Engineer: The target is an archaeal NYN domain-containing protein: MQWSWKKNKIEGENIPIKTSEEMFNEAMEKGKVVAKRNAERSKRIRELREQLNQIVTKSTFAGSQYDKESFAAQAQGLKRQIEALEATVD

The starting design is a 94-residue minibinder: SNSIIFVFVFVEDDDDDVLVFSIYLVVITDDGLYEYEFSFNYDEDDDIDDILDKIIEEVEEDIEDDELLEEIKEKVKKLLEKAKDSDDDNYVFN

Folding the sequences together gives this model.
């Protein structure tokens, strides 16, 4: 299961003066943006994992040691990109 | 208490039939406004209580009021259960 979180605090003196209805509507719209961003991030991670699987397969069936090592280096690069996207942001 | 809780649960399809759950939680106290964004991929084998424990673990770092924490936990759980059974967005106004 992919899991990520982000949190933020606005100190009491900096909270905008708004009605409860205005705050609710703004929170809802911000939540929609967050949800879309999360779906796009999930899609990017899955695309990178598919590319990783393809490169690992090429490395496994490569005809030379030079090609095996080249594909393995590419696989490590993809793995680092996936790990960066999966990292929790504070 | 004087606290306000907004909880929103969104379910998005990321174009490959993978469901992405997003939780946007806003807690307004006398001390400040706290925002939380949580995201996870969900399937029917995942335990909602494990997800709730992870959420509360992060929130309790900032909010020490046990009664407020329990209220947050109950509201989030209710919406996650509703979202599991529905394709629509879920919203709670407090």
């Amino acid at each position: 299961m992919q899991w990520s979180w982000k949190k933020n605090k606005i100190e009491g003196e900096n909270i905008p003066i708004k009605t409860s209805e205005e705050m609710f509507n703004e929170a809802m719209e911000k939540g929609k943006v967050v949800a879309k961003r999360n779906a796009e991030r999930s899609k990017r991670i899955r695309e990178l994992r598919e590319q990783l699987n393809q490169i690992v397969t090429k490395s496994t069936f490569a005809g030379s040691q030079y090609d095996k090592e080249s594909f393995a280096a590419q696989a490590q690069g993809l793995k680092r990109q996936i790990e960066a996207l999966e990292a929790t942001v504070d | 208490s004087n606290s306000i809780i907004f909880v929103f649960v969104f379910v998005e399809d990321d174009d490959d039939d993978v469901l992405v759950f997003s939780i946007y939680l806003v807690v307004i106290t006398d001390d400040g406004l706290y925002e939380y964004e949580f995201s996870f991929n969900y399937d029917e084998d995942d335990d909602i209580d494990d997800i709730l424990d992870k959420i509360i673990e992060e929130v309790e770092e900032d909010i020490e009021d046990d009664e407020l924490l329990e209220e947050i936990k109950e509201k989030v759980k209710k919406l996650l259960e509703k979202a599991k059974d529905s394709d629509d967005d879920n919203y709670v106004f407090n």

What does the site look like?

Analyst: The binder's third strand pairs with the target's N-terminal strand, while its first helix meets target W3, W5 and K7. Its sheet lies against a target helix, with binder F6, F8 and F10 covering the stretch from M23 to A35 and acidic residues facing target K43 and R46. All structures and outcomes here are computed predictions, untested by experiment.

Engineer: With that as the baseline, is D16M/V20R/Y34F a good or bad idea for binding?

Analyst: Bad idea; predicted binding drops sharply. In the baseline, binder D16 forms a salt bridge with target R46, V20 rests against target N38 and A39, and Y34 hydrogen-bonds to target K9. The variant cannot be placed reliably, so lost polar contacts and a crowded arginine are only possible causes.

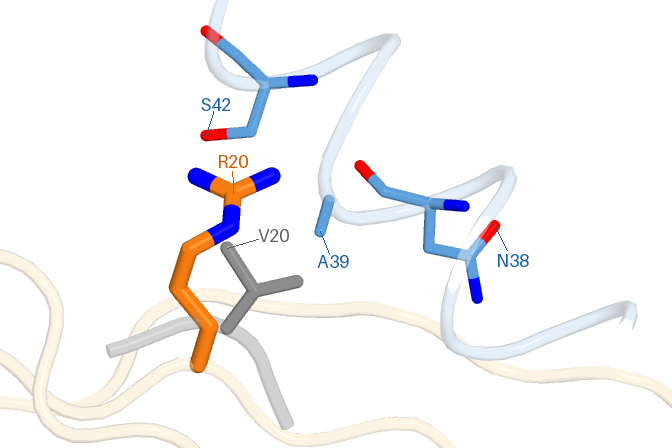
V20R overlaid on the baseline pose, with the old side chain gray, the new one orange, and target N38, A39 and S42 blue. The close-ups each come from a single predicted structure, whose polar contacts are dashed; the text follows the consensus of the predictions, so the two can differ.

Engineer: Does F8R/Y24T/D31N/F93Y make the binder less sticky?

Analyst: Yes, far less sticky in the prediction, with no dependable binding geometry. Binder F8, Y24 and F93 normally cover the target helix between F24 and G31, and D31 pairs with target K9. Putting a charge on that largely nonpolar patch may be costly, but no edit is isolated.

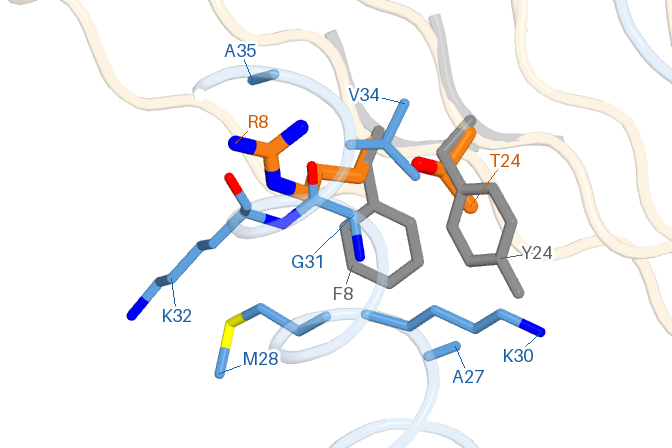
F8R and Y24T overlaid on the baseline pose, near target A27, M28, K30 and G31.

Engineer: Predict the consequence of D16T/V26H for target engagement.

Analyst: Probably much weaker engagement. Threonine removes the loop charge facing target R46, and histidine adds polar bulk where binder V26 only grazes target A27. Either could matter, but the modelled complex is too uncertain to say.

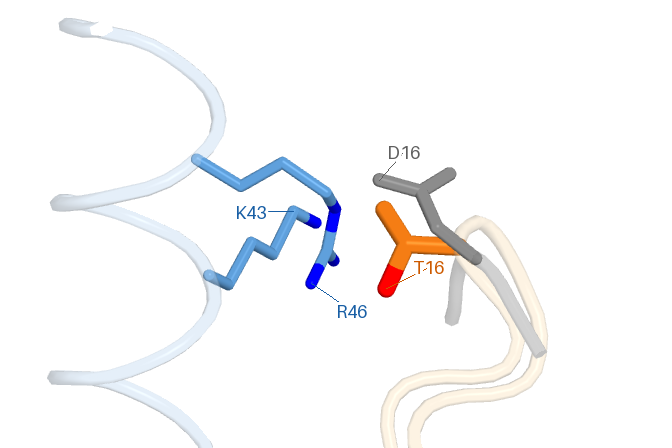
D16T overlaid on the baseline pose, near target K43 and R46.

Engineer: Is F6L/D14F expected to enhance or reduce affinity?

Analyst: Expected to reduce it greatly. The first strand gives up a ring against target M23 and F24, plus an aspartate that bonds to target S42 and R46. No trustworthy pose shows what the replacements do.

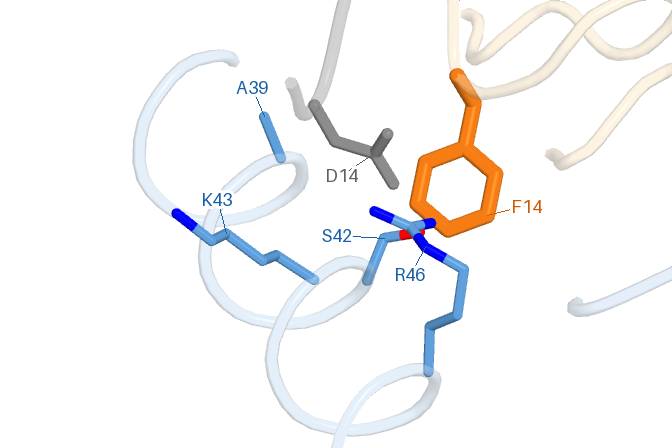
D14F overlaid on the baseline pose, near target S42, K43 and R46.

Engineer: Tell me what F6H/D14N/Y34R/F40A does to affinity.

Analyst: Lowers predicted affinity steeply, leaving the pose unresolved. Besides neutralizing binder D14, it replaces rings that meet target M23 and F24, K9, and M1 and W3. Lost packing and an arginine beside target K9 are plausible liabilities.

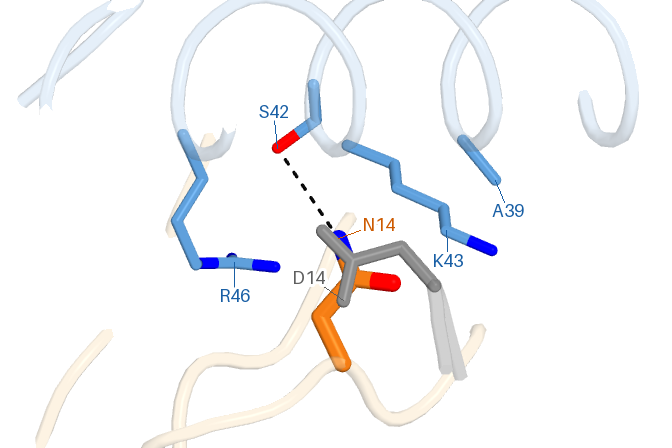
D14N with target S42, K43 and R46.

Engineer: V20L/S22T: good or bad idea?

Analyst: Good idea; predicted affinity rises, and this becomes the baseline. On the second strand, binder T22 keeps serine's hydrogen bond to target N38 and contact with A35, while also reaching V34. Binder L20 touches target A39 but loses valine's contact with N38. Threonine's extra methyl and preference for strands may help, though the credit belongs to the pair.

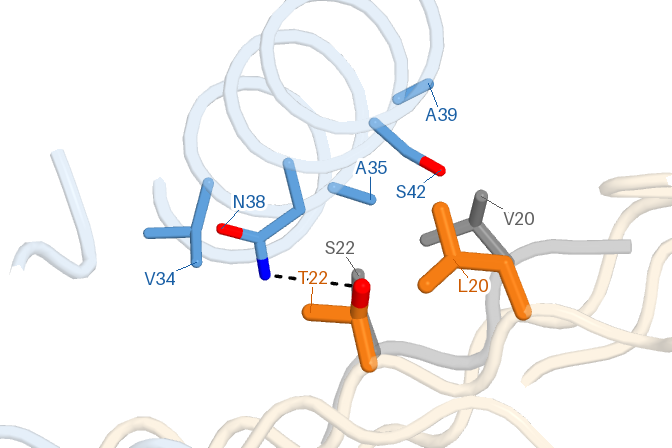
S22T and V20L with target V34, A35, N38 and A39.

Engineer: Is the binder less sticky with F38N/E58D?

Analyst: No, it is predicted to be about equally sticky, so the baseline stays. Binder position 38 leaves target W5 but still touches W3, now with a hydrogen bond. The shorter D58 keeps its contact with target W5 and loses its hydrogen bonds and the K7 salt bridge. Those losses appear affordable or offset.

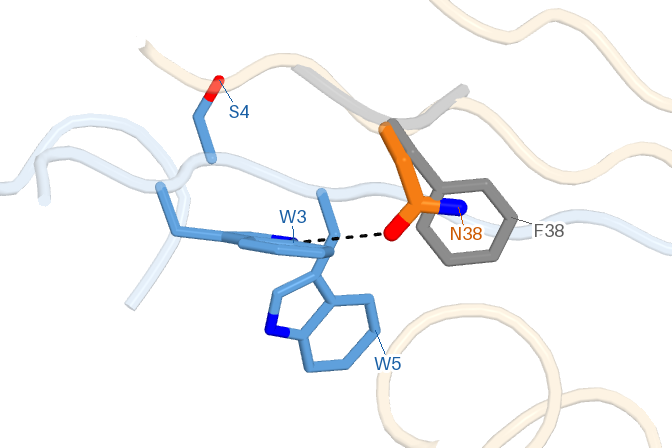
F38N with target W3, S4 and W5.

Engineer: What is the forecast for engagement with F10E/L33I/N41V?

Analyst: Probably far weaker, with no reliable placement. Binder F10 ordinarily covers target G31, K32 and A35, while L33 and N41 pair with the target backbone at I10 and Q2. Glutamate may be a poor substitute for a ring over glycine and alanine, but the other edits could contribute.

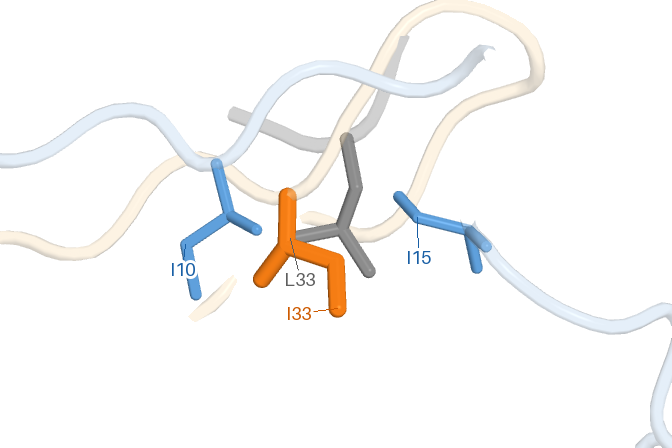
L33I with target I10 and I15.

Engineer: Should F8M/D14A be affinity-enhancing or affinity-reducing?

Analyst: Expected to be strongly reducing. Binder F8 spans target F24, A27 and M28, whereas methionine reaches only M28. Binder A14 keeps the backbone hydrogen bond to target R46 but loses the salt bridge and the bond to S42. Thinner coverage at both spots may explain it.

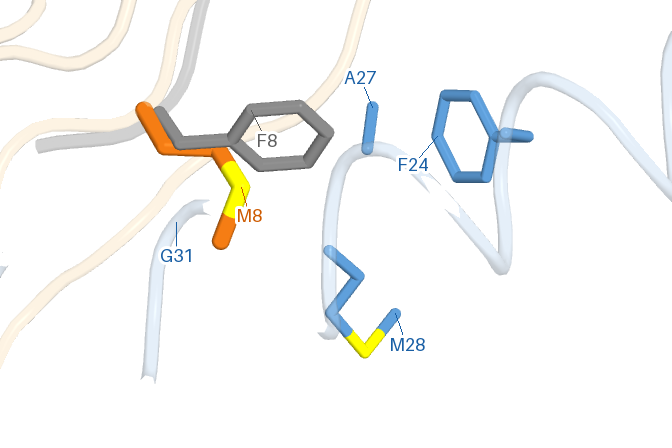
F8M with target F24, A27 and M28.

Engineer: What does L20F/Y91F do to affinity?

Analyst: Leaves it about unchanged in the prediction, so neither edit is kept. Binder F20 extends from target A39 to N38 and S42, but neighbouring T22 loses its contacts with target V34 and N38. Binder position 91 shifts from target K32 to M28. The gains and losses may cancel.

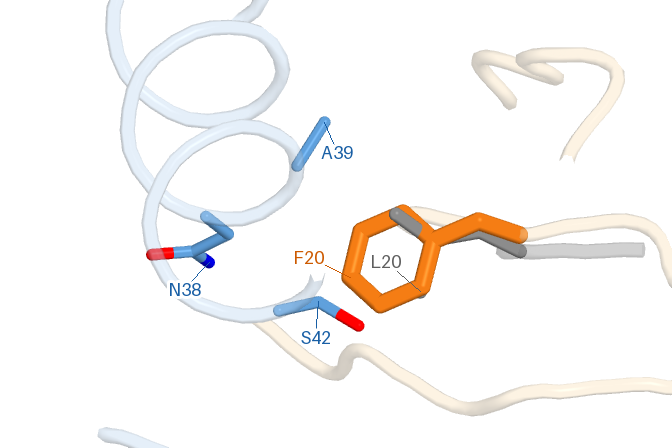
L20F with target N38, A39 and S42.

Engineer: Is D14L/S39A/Y91A a good or bad idea?

Analyst: Good idea; modelled affinity rises, and all three edits enter the baseline. Binder L14 trades aspartate's side-chain bonds for packing against target S42 and R46, while E12 gains a salt bridge to target K43. Binder A39 retains the backbone pairing with target S4, and A91 lets go of target K32. Leucine may suit the nonpolar part of arginine's side chain, although its contribution is not isolated.

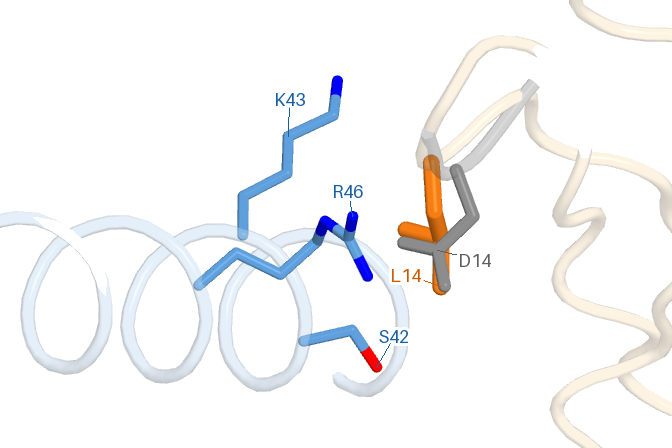
D14L with target S42, K43 and R46.

Engineer: Does F8L/Y34T make it less sticky?

Analyst: Yes, predicted to be much less sticky. Binder L8 still touches target F24, A27 and M28, but T34 loses tyrosine's hydrogen bond and most of its packing with target K9. Binder E12 also loses target K43. Smaller side chains may cover these surfaces less fully than rings.

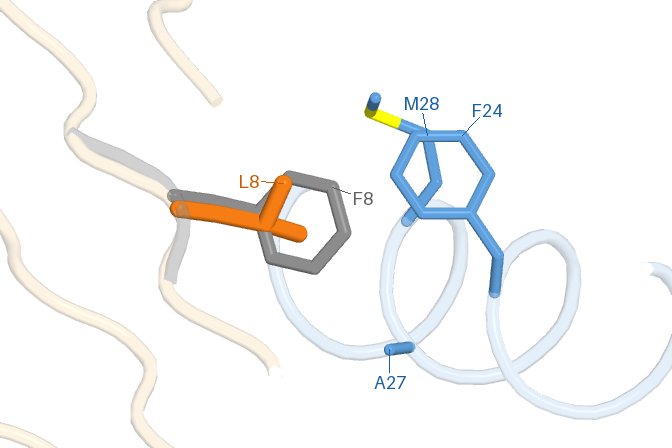
F8L with target F24, A27 and M28.

Engineer: Predict engagement for I4L/F6W/L33W/Y34D.

Analyst: Probably far weaker. Binder position 4 loses a marginal contact, W6 adds target A27, and D34 swaps a hydrogen bond to target K9 for a salt bridge. Binder W33 exchanges target I15 for M23, which binder I28 no longer touches. The tryptophans may crowd this region, though the contacts alone hardly explain so large a drop.

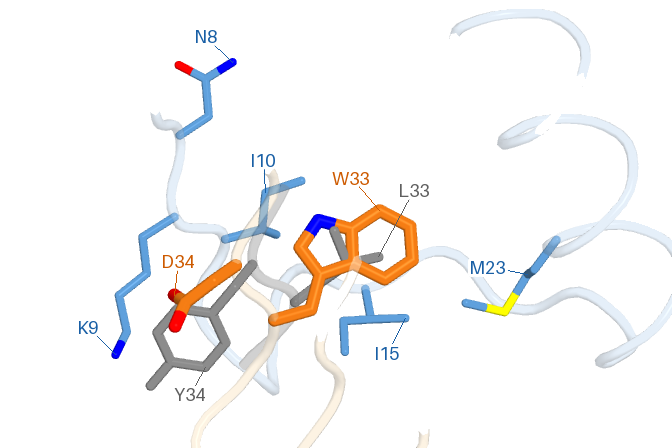
L33W and Y34D with target K9, I10, I15 and M23.

Engineer: Is F6Y/E12D/D31Y/A39I expected to enhance or reduce affinity?

Analyst: Expected to reduce it. Binder Y6 adds a hydrogen bond to the target S20 backbone, but positions 12 and 31 lose salt bridges to target K43 and K9. Binder I39 now touches target N38, while L20 and T22 lose that partner, suggesting that isoleucine gets in their way.

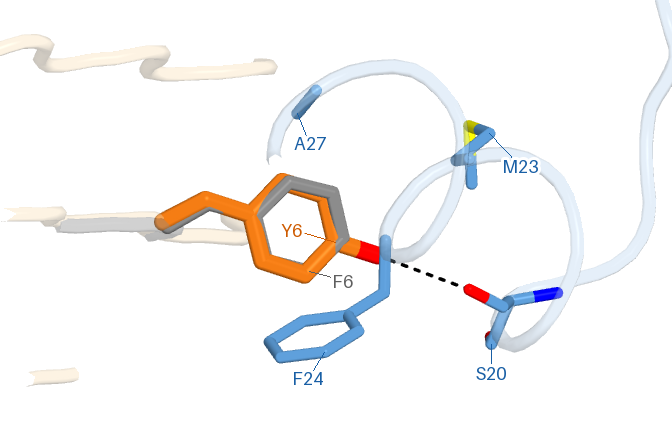
F6Y with target S20, M23, F24 and A27.

Engineer: Tell me what I28L/N41L does to affinity.

Analyst: Leaves predicted affinity essentially unchanged, and the baseline stands. Binder L28 still meets target M23, and L41 preserves the packing and backbone pairing with target Q2. Leucine apparently serves both roles.

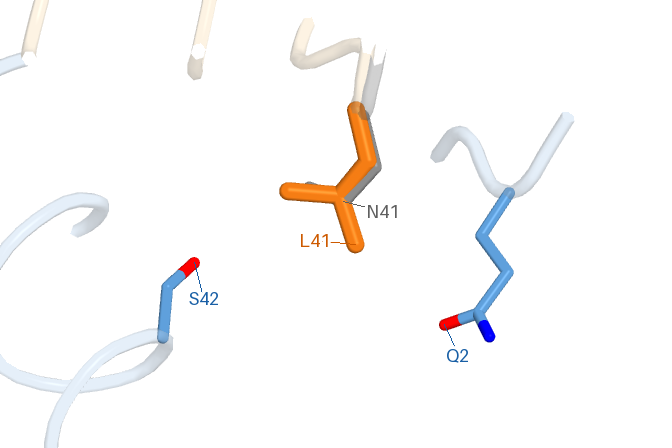
N41L with target Q2 and S42.

Engineer: L19K/N41E/Y42V/E58R: good or bad idea?

Analyst: Good idea; computed affinity rises, making this the baseline. Binder E41 keeps its hold on target Q2 and adds a hydrogen bond to S42 and a salt bridge to R46. Binder R58 stays against target W5 but loses K7, and positions 19 and 42 have no stable target contact before or after. The acid near the basic end of the target helix is a likely contributor, but the edits come together.

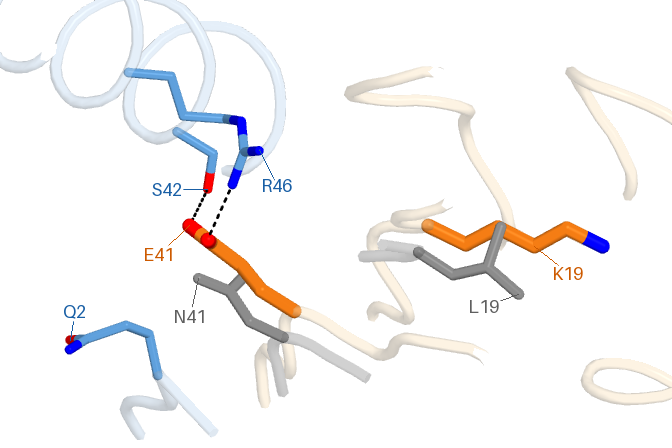
N41E and L19K with target Q2, S42 and R46.

Engineer: With L33M/F38M/A39I/D46R, is the binder less sticky?

Analyst: Yes, far less, according to the prediction. Each edited residue keeps its target partners: I10 and I15, W5, S4 and N38, and M1, respectively. However, binder T22 loses target V34 and N38, as in the earlier A39I variant, and E12 loses its salt bridge. Isoleucine crowding is plausible, but L20F/Y91F tolerates the same T22 losses, so the explanation is incomplete.

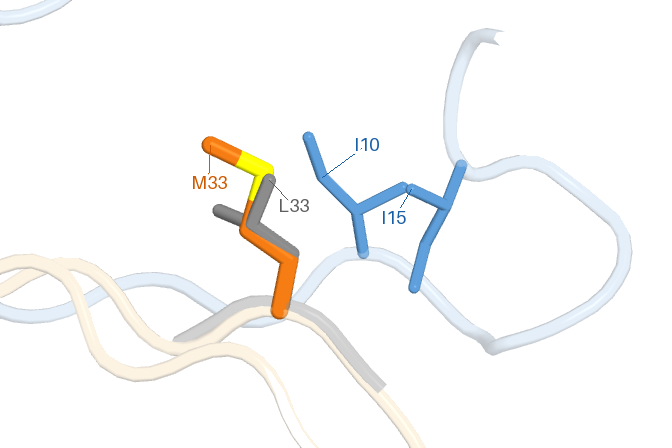
L33M with target I10 and I15.

Engineer: What consequence does F6Y/E12D have for engagement?

Analyst: Probably no change, so it is not adopted. Binder Y6 keeps target M23 and F24 and adds A27, while D12 trades the salt bridge with target K43 for contact with A39. This points toward D31Y or A39I in the earlier decline involving this pair, although the baseline differs.

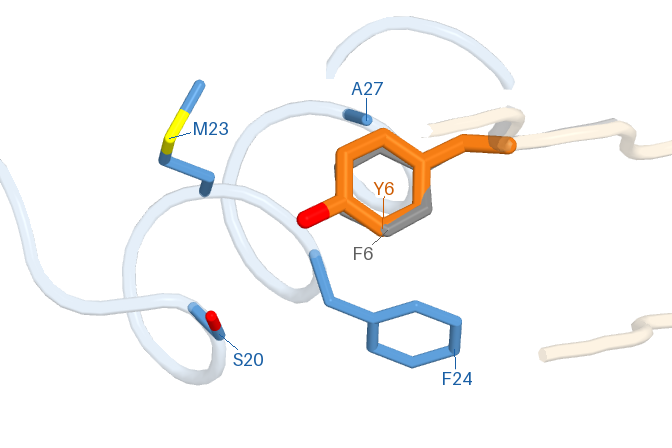
F6Y with target S20, M23, F24 and A27.

Engineer: Is L14M/K54R expected to be enhancing or reducing?

Analyst: Expected to be neither, and the baseline holds. Binder M14 loses target S42 but still lies against K43 and R46. In the binder helix, R54 covers target M1 and W3 as lysine does. Both swaps conserve the chemistry, which may be enough.

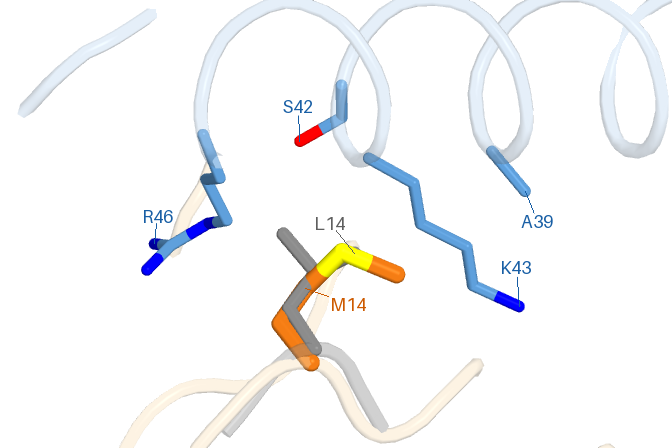
L14M with target S42, K43 and R46.

Engineer: Which design is best overall?

Analyst: The one carrying D14L/L19K/V20L/S22T/S39A/N41E/Y42V/E58R/Y91A. It is predicted to be far better than the start, with a confidently modelled interface: SNSIIFVFVFVEDLDDDVKLFTIYLVVITDDGLYEYEFAFEVDEDDDIDDILDKIIERVEEDIEDDELLEEIKEKVKKLLEKAKDSDDDNAVFN

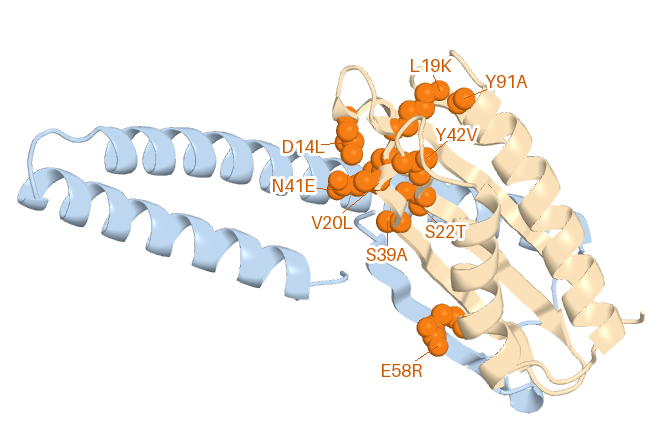
The final complex, with the target pale blue, the binder pale orange and side chains that differ from the start as orange spheres.

Engineer: What does this target want from a binder?

Analyst: The predictions favor an edge strand, binder positions 33 to 41, paired with the target's N-terminal strand, and an aromatic face against its helix. That means phenylalanine at binder 8 and 10, phenylalanine or tyrosine at 6, and retaining Y24, L33 and Y34. Toward the basic end of the target helix, they favor threonine at binder 22, leucine at 20, leucine or methionine at 14, and glutamate at 41 to reach target S42 and R46.

They disfavor variants that remove the rings at binder 8, 10 or 34, or put isoleucine in place of the small residue at 39. Because every variant combines edits, these preferences for individual positions remain inferences.